# Shaping a nanobody against APE_1087b

The starting design was a 126-residue nanobody with no reliably predicted way of sitting on its target, the archaeal DNA-binding protein APE_1087b. All structures and binding effects described here were computed, not measured.

Target sequence: MSYEYDDELEEIRRRKMLELQRRLEEERRREEEQARLRAQKDAILRRLLTSKARERLANLRLVRPEIAEAAENAVIQLVQTGRITPPVDDDTLVQILLELDRSTRRDFEIRIKRK

Starting nanobody: QVQLQESGGGLVQAGGSLRLSCAASGSSASDNSYGWYRQAPGKEREFVAGISNSGFPIYADSVKGRFTISRDNAKNTVYLQMNSLKPEDTAVYYCAVFPWRGDPRTGRLRLEYDYWGQGTQVTVSS

The predicted pose of the binder on its target:
Amino acid sequence: MSYEYDDELEEIRRRKMLELQRRLEEERRREEEQARLRAQKDAILRRLLTSKARERLANLRLVRPEIAEAAENAVIQLVQTGRITPPVDDDTLVQILLELDRSTRRDFEIRIKRK
Amino acid sequence: QVQLQESGGGLVQAGGSLRLSCAASGSSASDNSYGWYRQAPGKEREFVAGISNSGFPIYADSVKGRFTISRDNAKNTVYLQMNSLKPEDTAVYYCAVFPWRGDPRTGRLRLEYDYWGQGTQVTVSS
């Protein structure tokens, strides 16, 4: 009886250790994939934005990452659809950022009213 | 249609302060984003500061820490507080409604405005 109980506890510990190792490896793989995707996006943006505009986006990522990502995606889409011609300067980026903030506020107010 | 009227420019010594005002009127005035631009003689017009309808500010690097943009939605007025002024700040300052309209995330932006106020002269003497 005592030995069976100890064997069950040891099996539980082993399964928990394997689960932890699996979770750590999954998290490492996820981090590597995100770093790779970030590097690919940065390479694209380097060709689309002036150095000053890229610096603004880098600083914005530190404080408002959601808006910074939206602006990056918007720049790529606007260039791909031919709406703007690269390189996108800092002045144009500022206008995009302010319009994104304006649009986001309107969506937030609408969602609150519908509650 | 938004109408813009600037005021508050003038002559000031280096290190001094000025407060520019931009009164906005018309439908949707409180919903718009606004900006300040400046143009010195012989130079291209450059961005100074902008503010969204929620009060989110953006600054040019050359004025960050010295200038503060704000807005009073009850008066539909945008302000530019300019402190620690330098001779390099000498320019005509323009208020503008930002020209992009739509949703940047979907690529449905369009250039609707090329719309500025008349400008106000700021001169900073040494």

Residues are numbered sequentially along each chain, not by an antibody scheme. Each step made substitutions in the running best, initially the starting nanobody, and was judged against it.

## The binder's three CDR loops

Step 1 changed Ile58 to Val and Tyr59 to Lys in CDR2, and Leu109 to Phe in CDR3. Predicted engagement with the target faded. Neither parent nor variant had a dependable placement, so no contacts explained the decline, and the substitutions were dropped.

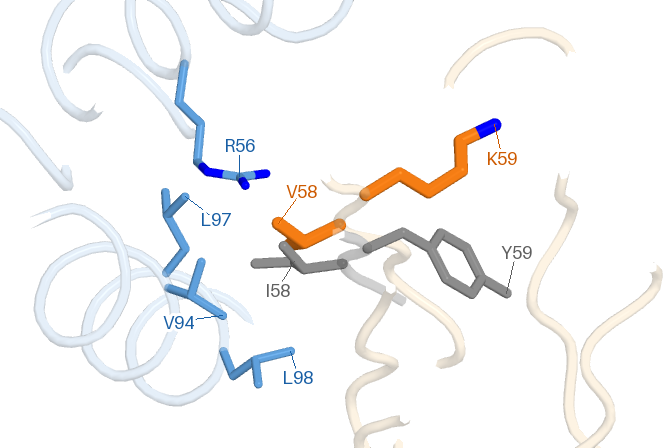
Ile58 to Val and Tyr59 to Lys, with old side chains gray, new ones orange, and target Arg56, Val94, Leu97 and Leu98 blue. Throughout, dashed lines are the polar contacts of just the one model drawn; the description keeps to bonds found in a majority of the models.

Step 2 changed Asp31 to Tyr in CDR1, Ile51 to Leu in CDR2 and Arg105 to Glu in CDR3. In modelled binding, the variant was impaired. Removing one charge and reversing another left the nanobody still without a defined site.

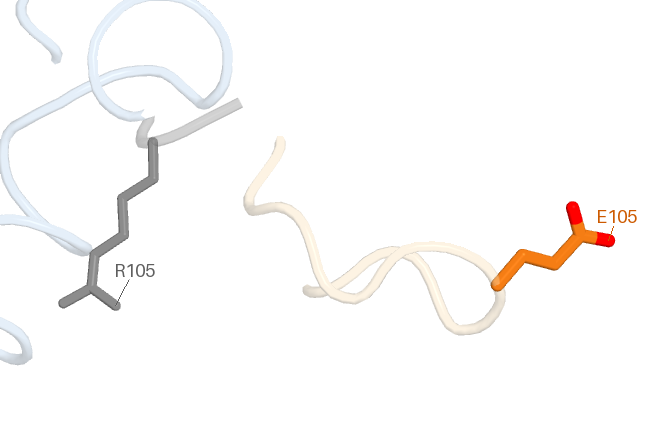
Binder Arg105 to Glu, with the old binder laid onto the new pose.

Step 3 changed Ser52 to Tyr in CDR2 and Gly107 to Glu in CDR3, making the binder less sticky in the prediction. Both substitutions added bulk, but with the placement unresolved, no particular clash could be blamed.

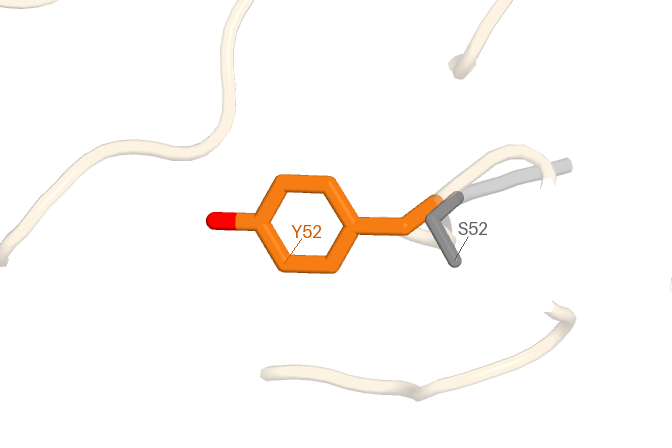
Ser52 to Tyr, with the old binder laid onto the new pose.

Step 4 changed Ser52 to Ala and Ser54 to Ile in CDR2. Computed affinity moved downward. The loop lost hydroxyl groups capable of hydrogen bonding, though there was no trustworthy complex to show whether that mattered. The starting design remained the running best.

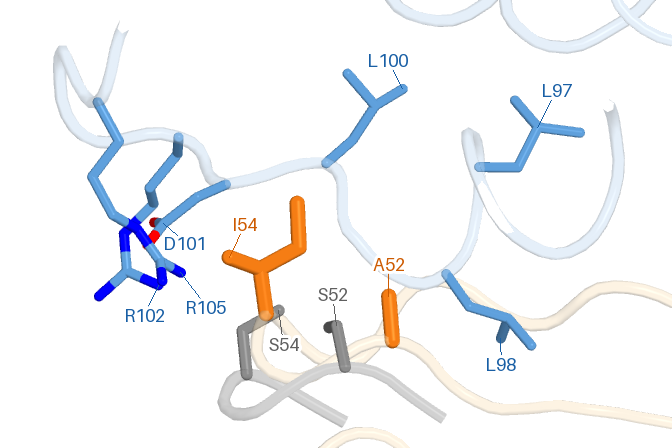
Ser52 to Ala and Ser54 to Ile, with target residues including Leu98, Asp101 and Arg105.

Step 5 changed Ser33 to Ile in CDR1 and Arg110 to His in CDR3, giving a stronger predicted hit than the running best. The nanobody now settled against a target helix, where its Ile33 packed against target Leu98, Glu99 and Arg102. Isoleucine can cover both a leucine and the carbon stems of charged side chains, which plausibly helped. Binder His110 made no lasting contact, but an indirect contribution could not be excluded. Both substitutions were carried forward.

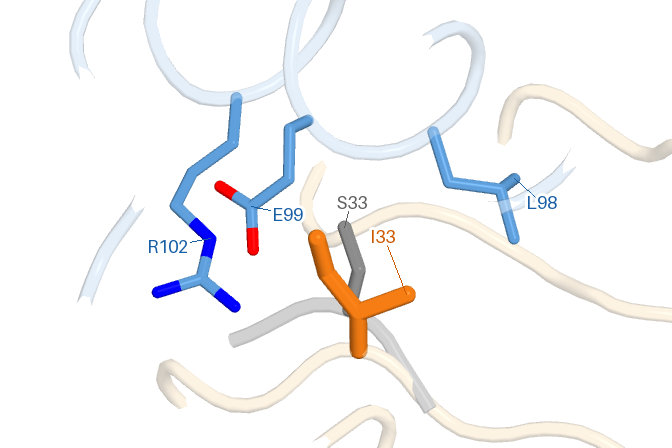
Ser33 to Ile, with target Leu98, Glu99 and Arg102.

## The helix face around target Leu98

Step 6 changed Ser52 to Thr and Ile58 to Leu. Predicted engagement faded sharply. Binder Ser52 had lain against target Leu98 and hydrogen-bonded to Asp101, while binder Ile58 had covered the hydrophobic patch of target Val94, Leu97 and Leu98. Although both substitutions were conservative, the variant lost its defined placement, for reasons the contacts did not reveal.

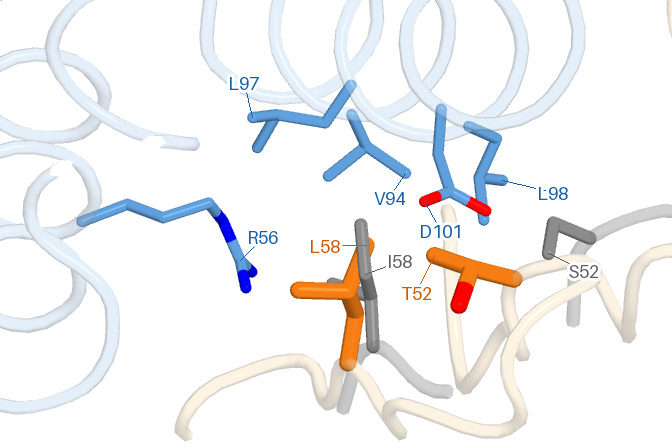
Ser52 to Thr and Ile58 to Leu, with target Arg56, Val94, Leu97, Leu98 and Asp101.

Step 7 changed Asn32 to Tyr in CDR1, Tyr59 to Lys in CDR2 and Phe98 to Gly in CDR3. Modelled binding was severely impaired, and no reliable complex remained. Binder Asn32 had only grazed target Arg102, Tyr59 had made a backbone hydrogen bond with target Arg56, and Phe98 had rested on target Gln95 and Leu98. Replacing that ring with flexible glycine may have removed support, but its effect was not isolated.

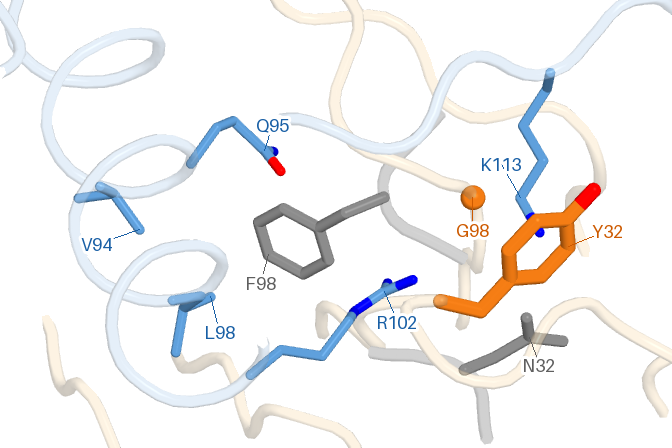
Phe98 to Gly and Asn32 to Tyr, laid onto the earlier design's pose, with target residues including Gln95, Leu98 and Arg102.

Step 8 changed Asp31 to Asn and Ser52 to Thr, leaving the binder less sticky by prediction. Binder Asn31 lost the aspartate's glancing contact with target Arg102, while Thr52 kept the hydrogen bond to target Asp101. The nanobody shifted, bringing its Asn32 against target Arg102 and its Tyr34 to target Leu98 and Glu99. However, binder Ile33 lost its packing, which may have outweighed those gains.

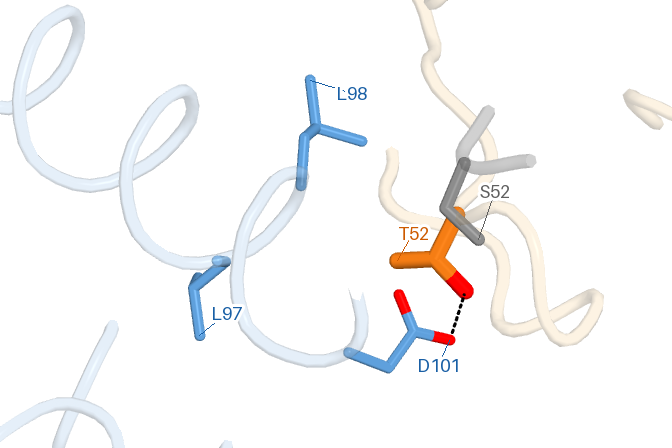
Ser52 to Thr, with target Leu97, Leu98 and Asp101.

Step 9 changed Ile33 to Tyr and Ile51 to Leu. Computed affinity fell steeply, and the placement became uncertain. Binder Ile33 had fitted against the helix, whereas Ile51 had merely brushed target Leu98. A tyrosine too large for its site was therefore a plausible, unproven cause. The step 5 design remained the running best.

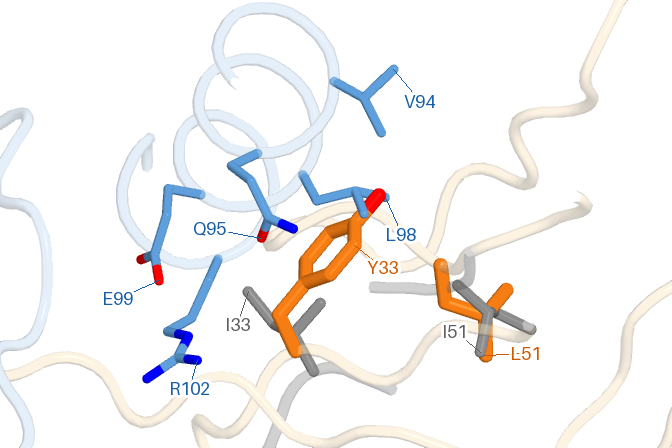
Ile33 to Tyr and Ile51 to Leu, laid onto the earlier design's pose, with target residues including Leu98, Glu99 and Arg102.

Step 10 changed Ser52 to Thr and Phe98 to Lys, producing a stronger predicted hit than the running best. Binder Lys98 replaced the ring's packing with a hydrogen bond to target Gln95 and a salt bridge to target Glu99, while Thr52 lay against target Leu98 and Asp101. As the nanobody shifted, its Trp100 moved from target Ile84 and Gln95 to Arg102, its Tyr113 met target Gln95, and its Tyr37 lost a hydrogen bond to target Asp91.

Because Thr52 had appeared in two weaker variants, the new charge pairing was an attractive explanation, although lysine was never tried alone. Both substitutions were kept.

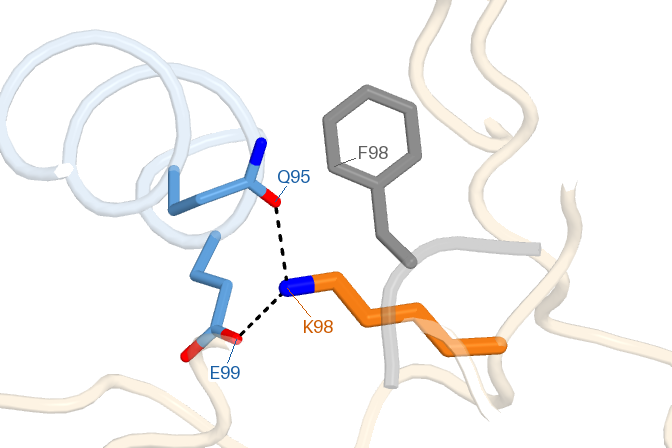
Phe98 to Lys, with target Gln95 and Glu99 and the old binder laid onto the new pose.

Step 11 changed Asp31 to Asn and Ile58 to Leu. Predicted engagement intensified, and both were carried forward. The contacts offered little explanation: binder Leu58 covered target Val94, Leu97 and Leu98 just as isoleucine had, and Asn31 gave up a faint contact with target Arg102. Each substitution had fared poorly alongside Thr52 when the binder still had Phe98, suggesting that their effects depended on the surrounding sequence.

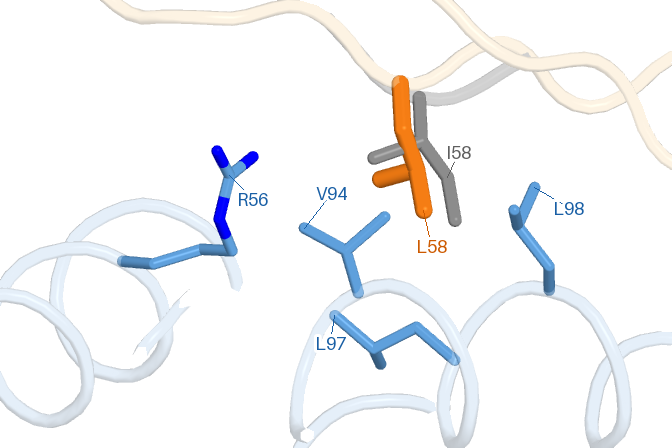
Ile58 to Leu, with target Arg56, Val94, Leu97 and Leu98.

## The polar surface around target Glu99 and Arg102

Step 12 changed Ser28 to Ile and Asn32 to Asp in CDR1, and Pro57 to Ala in CDR2. Modelled binding improved, and all three were kept. Binder positions 28 and 57 had no persistent contact before or after, while Asp32 came just within reach of target Arg102, a possible charge attraction. Elsewhere, binder Leu109 gained packing against target Leu78, and binder Asp61 no longer sat near the like charge of target Glu55. The benefit may thus have been partly indirect.

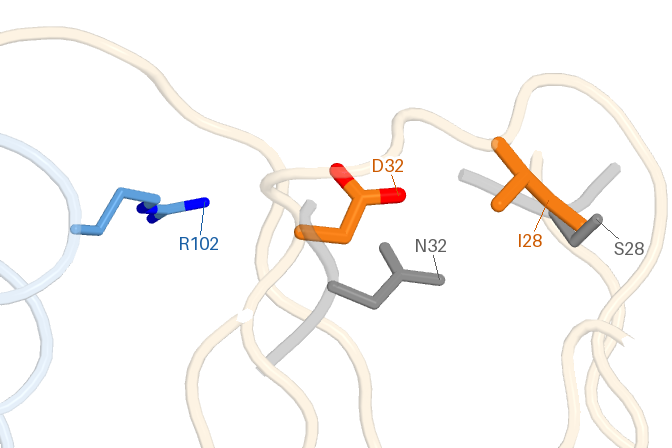
Asn32 to Asp and Ser28 to Ile, with target Arg102.

Step 13 changed Gly102 to Asn and Asp103 to Asn in CDR3. The binder was predicted to be about as sticky as before. The old residues had only skimmed target Ser103, the glycine also Glu99, and neither asparagine held a contact. A shift cost binder Asp61 its salt bridge to target Lys52, and binder Pro104 its packing on target Glu99 and Leu100. These interactions were perhaps dispensable, but the variant was not adopted.

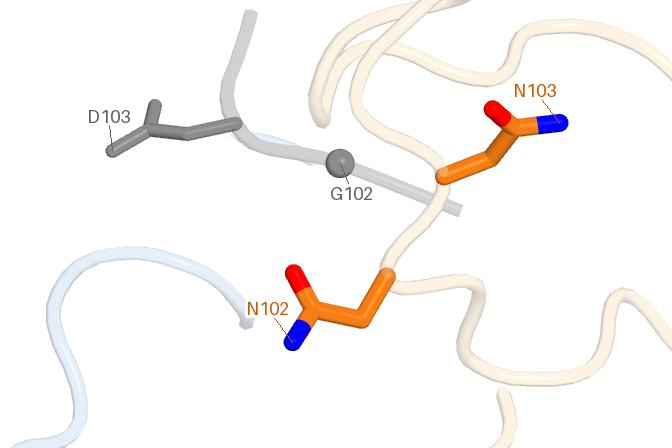
Gly102 to Asn and Asp103 to Asn, with the old binder laid onto the new pose.

Step 14 changed Lys98 to Glu, Pro99 to Trp and Tyr113 to His, all in CDR3. Computed affinity dropped greatly, and the nanobody could no longer be placed reliably. Binder Lys98 had paired with target Glu99 and, like Tyr113, hydrogen-bonded to target Gln95, while Pro99 had lightly touched target Arg102. Repulsion between glutamates was a reasonable inference, though the bulky tryptophan or smaller histidine could also have contributed.

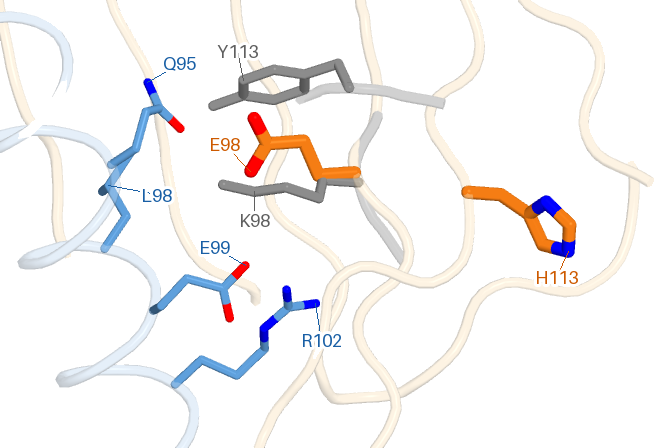
Lys98 to Glu and Tyr113 to His, laid onto the earlier design's pose, with target Gln95, Leu98, Glu99 and Arg102.

## The hydrophobic patch beneath CDR2

Step 15 changed Phe56 to Trp in CDR2 and Leu111 to Tyr in CDR3, giving a weaker predicted hit than the running best. Binder Phe56 had contacted target Ile67, Leu97, Leu98 and Asp101. Tryptophan reached onward to target Leu60 and Arg64 but left Leu98. Binder Tyr111 exchanged leucine's packing on target Thr92 for a marginal touch on Gln95, and binder Leu109 lost target Leu78. The larger side chains apparently extended the reach at the expense of fit.

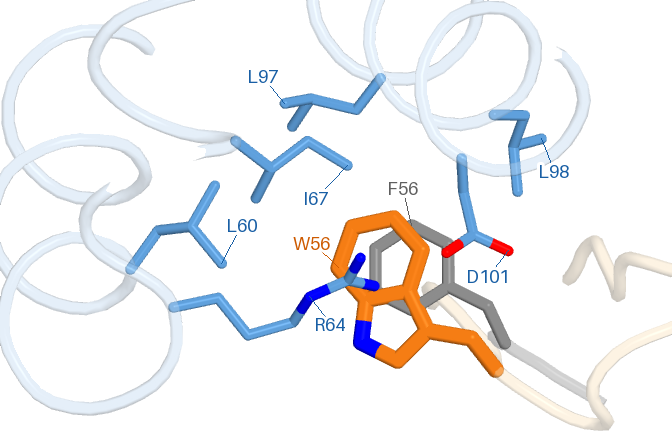
Phe56 to Trp, with target Leu60, Arg64, Ile67, Leu97, Leu98 and Asp101.

Step 16 changed Ile33 to Leu and Leu58 to Glu. Predicted engagement weakened. Binder Leu33 retained target Leu98 and Arg102 but lost Glu99. Binder Glu58 formed a salt bridge with target Arg56, yet lost Val94 and put a charge against Leu97 and Leu98, where shedding water would probably be costly. Binder Asp61 also paired with target Arg56, but like charges approached as well: binder Lys64 near that arginine, and binder Asp103 near target Asp107.

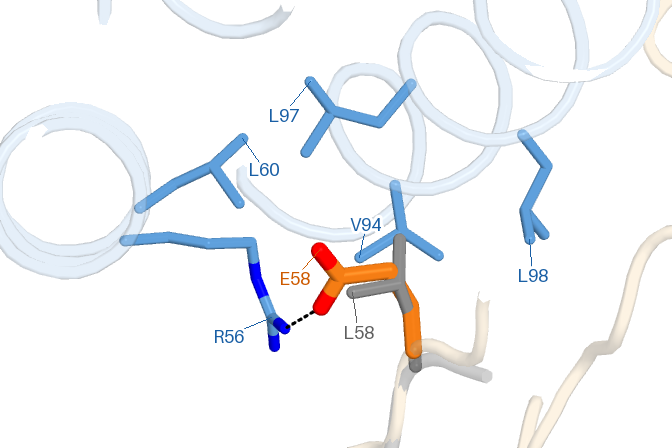
Leu58 to Glu, with target Arg56, Leu60, Val94, Leu97 and Leu98.

Step 17 changed Gly50 to Asn and Phe56 to Asp in CDR2. Modelled binding was heavily impaired, with no dependable placement. Binder Gly50 had just reached target Leu98, so a side chain there may have crowded the helix. Aspartate, meanwhile, was a poor chemical match for the largely hydrophobic surface that binder Phe56 had covered. Either substitution could have been responsible.

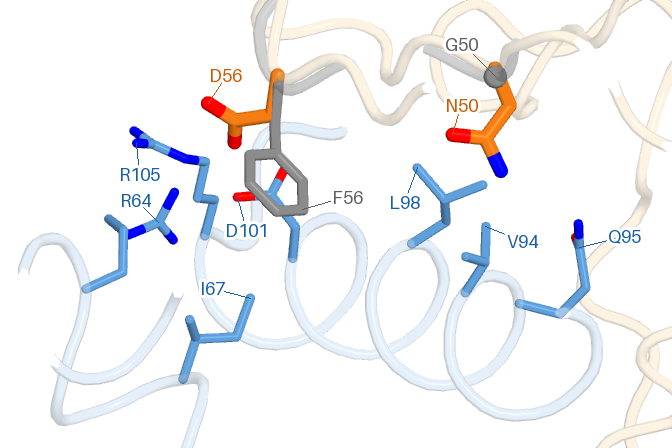
Phe56 to Asp and Gly50 to Asn, laid onto the earlier design's pose, with target residues including Ile67, Leu98 and Asp101.

## The whole interface

The best design overall came from step 12, with a confidently modelled interface and far better predicted binding than the start. It carried Ser28 to Ile, Asp31 to Asn, Asn32 to Asp, Ser33 to Ile, Ser52 to Thr, Pro57 to Ala, Ile58 to Leu, Phe98 to Lys and Arg110 to His.

Final nanobody: QVQLQESGGGLVQAGGSLRLSCAASGSIASNDIYGWYRQAPGKEREFVAGITNSGFALYADSVKGRFTISRDNAKNTVYLQMNSLKPEDTAVYYCAVKPWRGDPRTGRLHLEYDYWGQGTQVTVSS

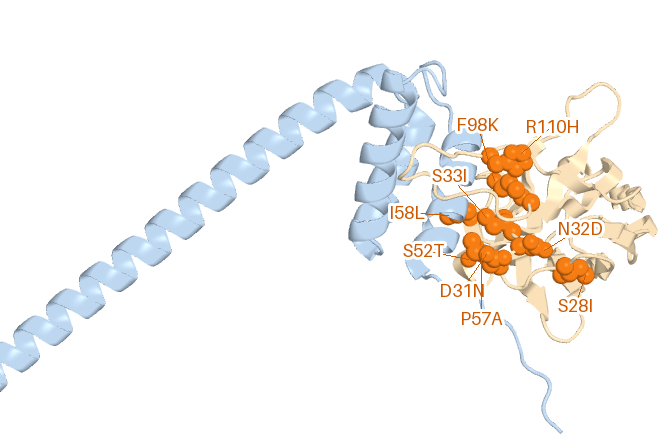
The final complex, with the target pale blue, the binder pale orange, and side chains that differ from the start as orange spheres.

The predictions favored a binder that matched both the hydrophobic and polar sides of the target helix around Leu98. On the hydrophobic side, binder Ile33, Phe56 and Leu58 converged on target Leu98, with Phe56 extending to target Ile67 and Leu97, and Leu58 joining framework Phe47 on target Val94. Binder Leu109 covered target Leu78 and Ile96, and binder Leu111 covered target Thr92.

On the polar side, the favored design offered small hydroxyl residues, Thr52 and Ser54, to target Asp101, and a positive Lys98 to target Glu99. Binder Tyr37, Lys98 and Tyr113 hydrogen-bonded to target Gln95. Binder Trp100 lay against target Arg102, as did Asn31 in the final model, despite lacking that contact when introduced.

Since substitutions always came in groups, the cautions remained inferences. The predictions disfavored variants with acidic residues at binder positions 56, 58 or 98, glycine at 98, or bulkier aromatics at 33, 56 or 111. They favored closely fitting hydrophobic side chains over target Leu98, bordered by hydrogen-bonding groups and a positive charge facing target Glu99.